Q: The target is a cupin type-2 domain-containing protein from the Parcubacteria group.

Target sequence: MNIVKTKINHTDARGFIKDILTGVPVDAITLVTFTKGAVRGNHYHNQTVQHDYIVKGSMICRQQKEKGGSIDEAILVAGDVVTHPAGTRHAFKALEEAEMLSCTHGPRQGENFESDVVRLTGEEKLID

Starting binder sequence: NLSRKERQKIRLAVAGQFVEQNGDVLAVVEKPDQVSVLFNDQSAVVIVVDKKGNVETEREPPDI

All structures and binding outcomes here are computed, not measured.

Consider L38R+A44K+P61Y. Does it raise, lower or preserve predicted binding?

A: It lowers it sharply. In the starting design, the binder's Leu38, on strand 2, rests against the target's Gly110, Glu111 and Glu114, while Ala44 on strand 3 and Pro61 in the tail only graze target Arg119. The variant has no reliable modelled placement, so its contacts cannot say which replacement hurts. The start remains the working design.

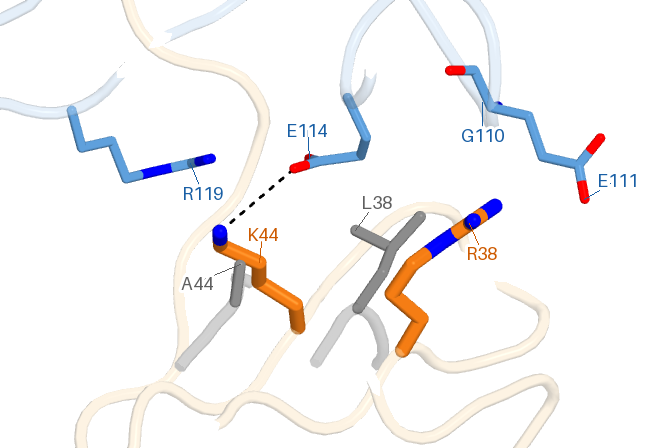
L38R and A44K near target Gly110, Glu111, Glu114 and Arg119, with old side chains gray, new ones orange and target residues blue. The close-ups each come from a single predicted structure, whose polar contacts are dashed; the description keeps to bonds found in a majority of the models.

Q: Following A27D+A44K, how does the binder compare with the working design?

A: It is predicted to bind far worse, with no dependable docking. The binder's Ala27, on strand 1, originally touches target Glu111, so aspartate may bring like charges together. Lysine at 44 could likewise repel target Arg119, though neither replacement is tested alone.

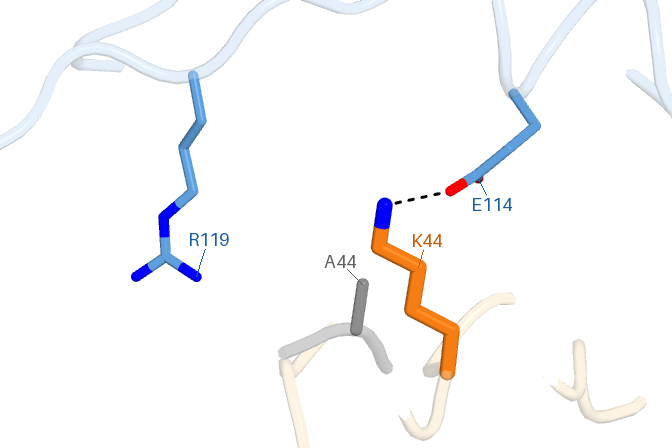
A44K beside target Glu114 and Arg119.

Q: True or false: L38F+V46F+D63L would outperform the working design.

A: False, it is expected to underperform badly, and its position on the target is uncertain. The binder's Asp63, in the tail, normally hydrogen-bonds to the target's Gly41 backbone and lies against His43. Leucine cannot make that side-chain bond, and the phenylalanines may crowd the sites where binder Leu38 meets the target's helix and Val46 meets its Arg119.

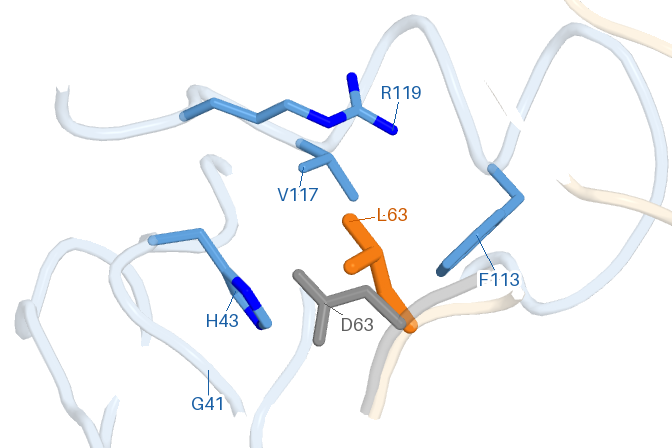
D63L with target Gly41, His43, Phe113, Val117 and Arg119.

Q: What does V29N+L38S do to predicted binding?

A: It lowers it greatly, leaving no trustworthy complex. The binder's Val29, on strand 1, sits against target Glu114 and Ser115, and Leu38 covers the same short helix. Even acidic residues offer carbon surfaces for packing, and two small polar side chains probably cover them poorly.

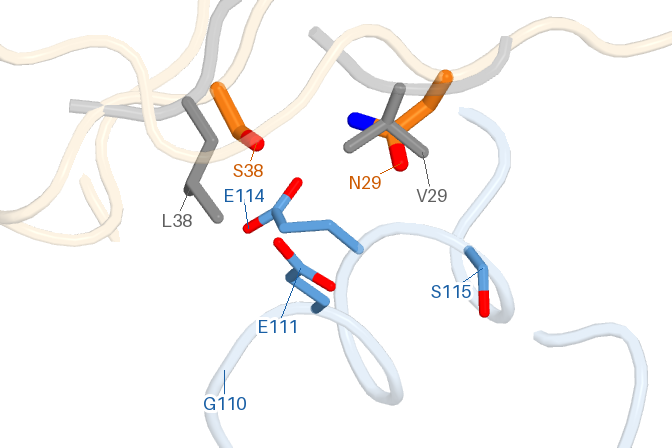
V29N and L38S facing target Gly110, Glu111, Glu114 and Ser115.

Q: Following L38Y+E58A, how does the binder compare?

A: It is predicted to bind worse. The binder's Tyr38 reaches the same target residues as leucine, so a ring can be accommodated. On strand 4, however, Ala58 gives up glutamate's salt bridge to target Lys125 and its contact with Thr121, which binder Val48 also leaves. Those losses plausibly explain the decline, without clearing the tyrosine.

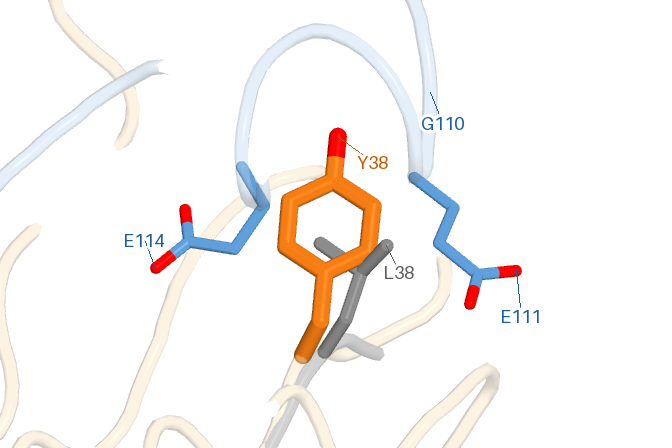
L38Y against target Gly110, Glu111 and Glu114.

Q: True or false: K31H+A44G would beat the working design.

A: False, it would underperform in the prediction. The binder's Lys31, on strand 1, hydrogen-bonds to the backbone of target Glu114 and Val117 and forms a salt bridge with Glu114. Histidine keeps the hydrogen bonds and touches target Ser115 and Val118, but loses the bridge, while Gly44 makes no lasting contact. The binder shifts, gaining a hydrogen bond from its Asp50 to target Thr121 but breaking its Glu58 bridge to Lys125. The new contacts apparently fail to compensate.

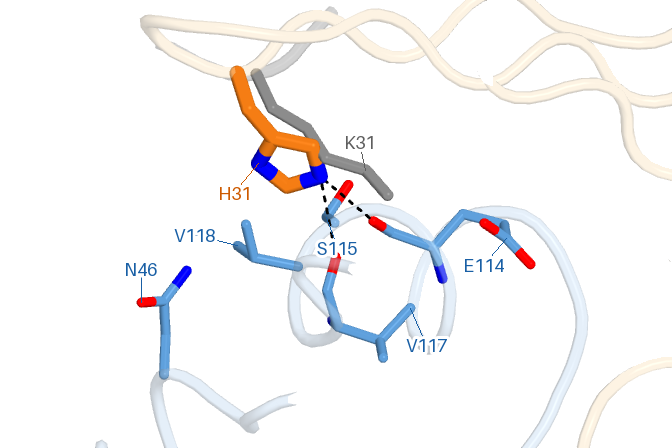
K31H among target Asn46, Glu114, Ser115, Val117 and Val118.

Q: Consider A44P+E56I. Does predicted binding rise, fall or hold?

A: It falls steeply, and no convincing arrangement emerges. The binder's Ala44 barely reaches the target, and Glu56, on strand 4, only brushes target Thr121 and Gly122, so the old contacts explain little. Proline lacks a backbone amide hydrogen and may disrupt strand 3 itself.

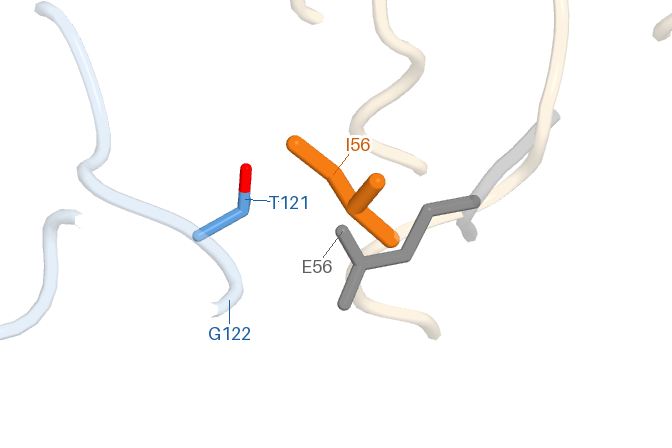
E56I near target Thr121 and Gly122, with the variant laid onto the earlier design's pose.

Q: How does the binder fare after K31Y+E56D+E60D?

A: It is predicted to bind far worse, without a settled placement. Tyrosine removes the binder's positive charge beside target Glu114. The aspartates keep their charge but shorten two strand 4 side chains, including Glu60, which lies along target Arg119 and pairs with Lys125. The effects cannot be separated.

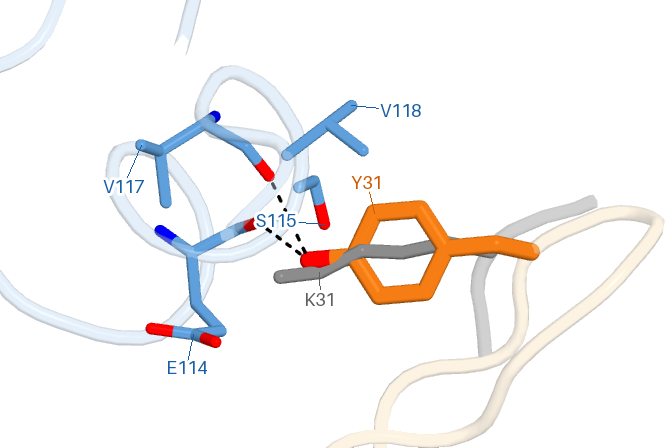
K31Y with target Glu114, Ser115, Val117 and Val118.

Q: True or false: K31R+Q34K+L38I would come out ahead.

A: False, it is expected to fall far behind, with no credible docking. Arginine keeps the charge at binder position 31 but changes its shape, and isoleucine moves the branch at 38. The binder's Gln34, on strand 2, touches target Val118 and hydrogen-bonds to the Arg119 backbone. Lysine there may add unwelcome positive charge, since binder position 31 already lies near that arginine.

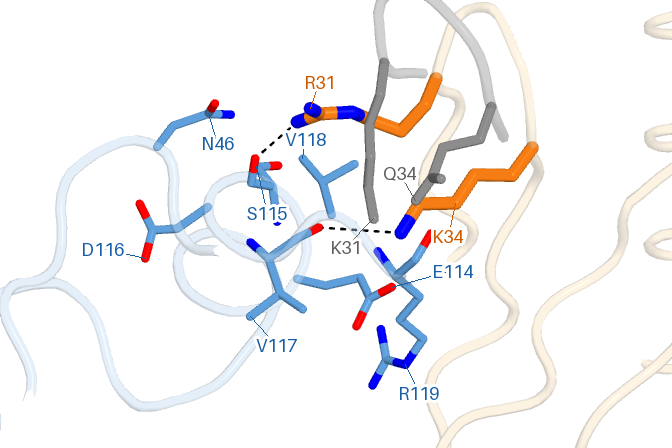
K31R and Q34K near target Asn46 and the stretch from Glu114 to Arg119.

Q: Consider K31E+Q42R+I64V. Which way does predicted binding move?

A: Sharply down, and the modelled complex is unreliable. Glutamate at binder position 31 would turn the attraction to target Glu114 into repulsion, making it a likely cause. The binder's Gln42, on strand 3, only skims target Gln109 and Gly110. Its terminal Ile64 nestles against target Val32 and Phe92, and valine's effect there cannot be read from this design.

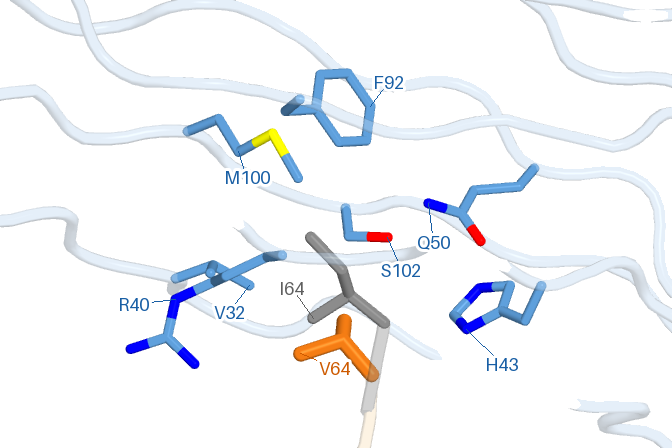
I64V among target Val32, Arg40, His43, Gln50, Phe92, Met100 and Ser102.

Q: Following K31V+A44L+E58M, how does the binder compare?

A: It is predicted to bind far worse and finds no clear position. Nonpolar side chains replace the binder's Lys31 and Glu58, removing the partners of target Glu114 and Lys125, while leucine adds bulk at 44. Extra hydrophobic surface seems a poor substitute for those charge pairs.

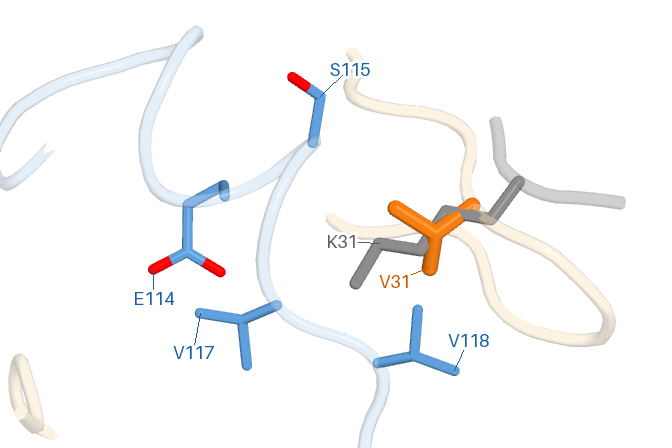
K31V beside target Glu114, Ser115, Val117 and Val118.

Q: True or false: E60D+I64V would outperform the working design.

A: True, it is predicted to outperform it, and becomes the working design. The binder's Asp60 forms a salt bridge with target Arg119, where glutamate paired with Lys125. Val64 keeps contact with target Val32, trades Phe92 for Met100 and Ser102, and adds a backbone hydrogen bond to His90 alongside the one to His43. Binder Leu38 loses contact with Glu114.

The smaller terminal residue may seat better in the target's pocket, but the credit cannot be divided. Both replacements appeared earlier in poor designs, each alongside a change to binder Lys31, so a poor combination need not condemn all its members.

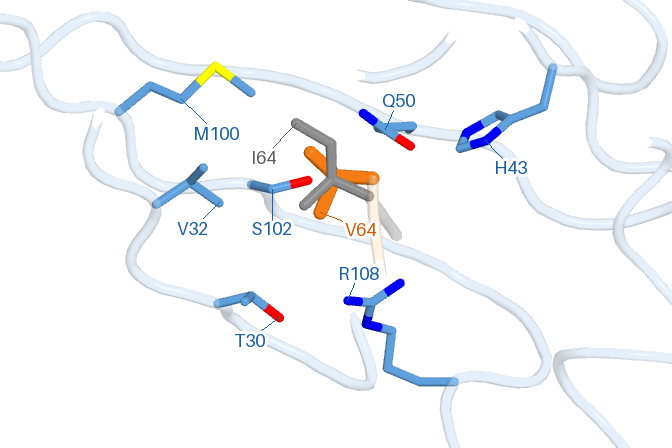
I64V among target Thr30, Val32, His43, Gln50, Met100, Ser102 and Arg108.

Q: Consider A27L+P61E. Does it raise, lower or preserve predicted binding?

A: It lowers it. The binder's Leu27 touches only target Glu111, as alanine did, and Glu61 finds no steady partner where proline grazed Arg119. Binder Leu38 slips from Glu111 toward Glu114, Lys31 stops packing against Glu114, and Val64 loses its bond to target His90. Added bulk or a looser tail could be responsible.

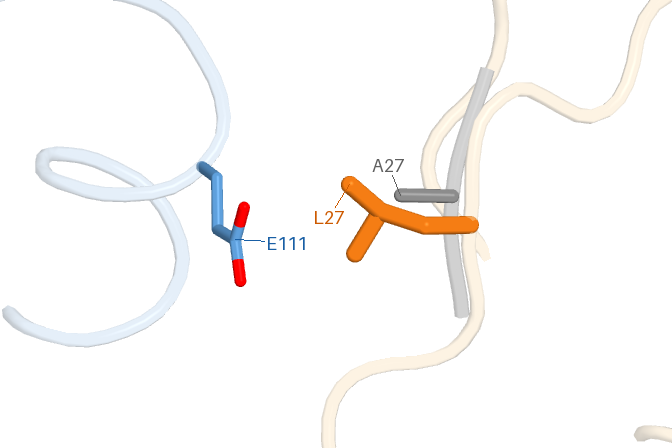
A27L next to target Glu111.

Q: Following Q42G+E56T+P62Y, how does the binder compare?

A: It is predicted to bind better, and all three replacements carry forward. The binder's Pro62 had no steady contact, whereas Tyr62 lies against target Arg108 and Phe113 and hydrogen-bonds to Arg108, including its backbone. A ring with a hydroxyl suits that mixed aromatic and polar surface.

Binder Gly42 gives up glutamine's hydrogen bond to target Gly110 but bonds through its backbone to Arg119, which binder Ala44 and Asp60 now also press against. Leu38 regains Glu114, and Thr56 has no lasting contact. Tyrosine is an appealing explanation, though glycine may also help by making room.

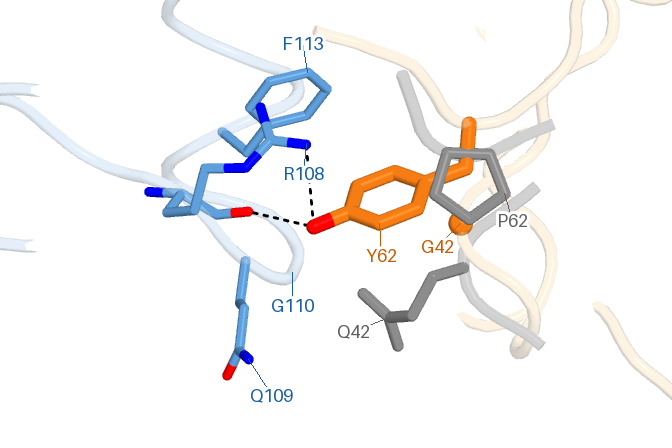
P62Y and Q42G with target Arg108, Gln109, Gly110 and Phe113.

Q: True or false: S36G+V46I+Y62I would improve on that.

A: False, it is expected to do much worse. The binder's Ile62 still touches target Arg108 and Phe113 but lacks tyrosine's hydrogen bonds. On strand 2, Gly36 loses serine's hydrogen bond to target Glu114, and Ile46 keeps Arg119 but not Thr121. Binder Gly42 and Ala44 also let go of Arg119. The two lost hydroxyls may well matter, although neither is isolated.

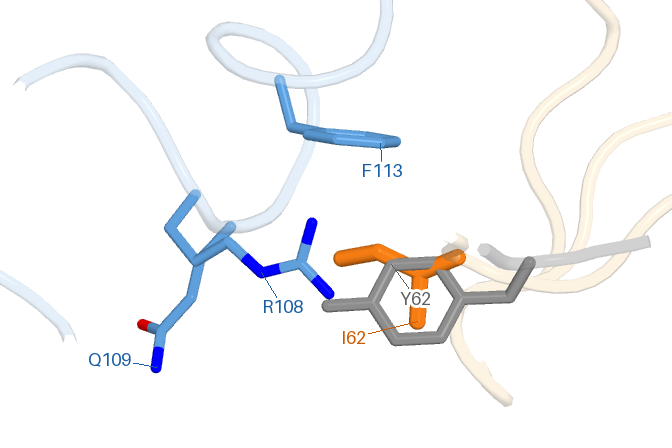
Y62I beside target Arg108, Gln109 and Phe113.

Q: Consider L26A+A44L. What happens to predicted binding?

A: It drops a long way. The binder's Leu26, on strand 1, only brushed target Gly110, and alanine makes no steady contact. Leu44 leans on target Glu114 instead of Arg119, while binder Lys31 and Leu38 lose their packing against Glu114 and Gln34 leaves Val118. Leucine may be too large here, or trimming Leu26 may unsettle the binder's fold.

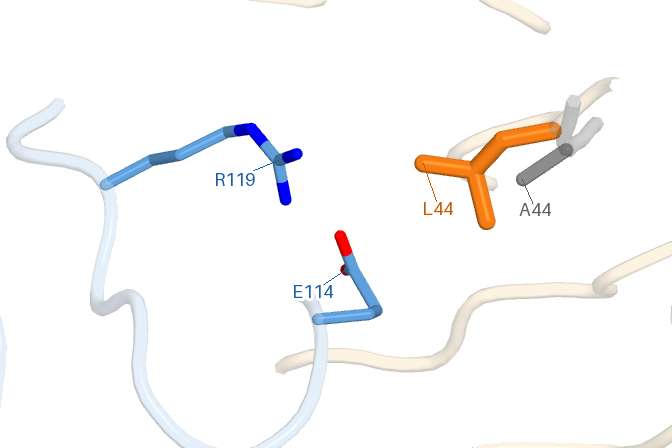
A44L near target Glu114 and Arg119, with the old binder laid onto the new pose.

Q: Which design is best overall?

A: The one carrying Q42G+E56T+E60D+P62Y+I64V. It is predicted to bind far better than the start, with a confidently modelled interface.

Final sequence: NLSRKERQKIRLAVAGQFVEQNGDVLAVVEKPDQVSVLFNDGSAVVIVVDKKGNVTTERDPYDV

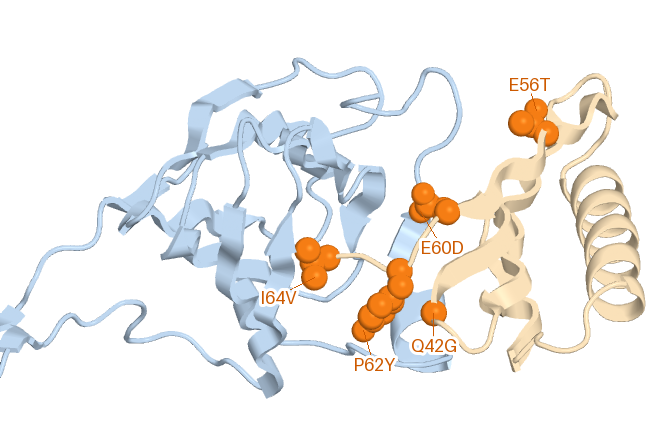
The final complex, with the target pale blue, the binder pale orange and side chains that differ from the start as orange spheres.

Q: What does this target want from a binder?

A: The predictions favor a sheet that covers the target from Gly110 to Lys125. Binder Ala27, Val29 and Leu38 supply modest nonpolar side chains against the helix, while Lys31 and Ser36 give target Glu114 a positive charge and a hydroxyl. Target Arg119 is enclosed by small residues at binder positions 42, 44 and 46, with Gln34 bonding to its backbone and Asp60 matching its charge. Binder Glu58 pairs with target Lys125.

In the tail, they favor Tyr62 against target Arg108 and Phe113, Asp63 pairing with Arg40, and a compact Val64 near Val32 and Ser102, its backbone bonded to His43 and His90.

They disfavor replacing binder Lys31, Leu38 or Ala44, removing the charge at 58 or 63, and losing the hydroxyls at 36 and 62. Because every design changes several residues, these preferences are inferred from combinations.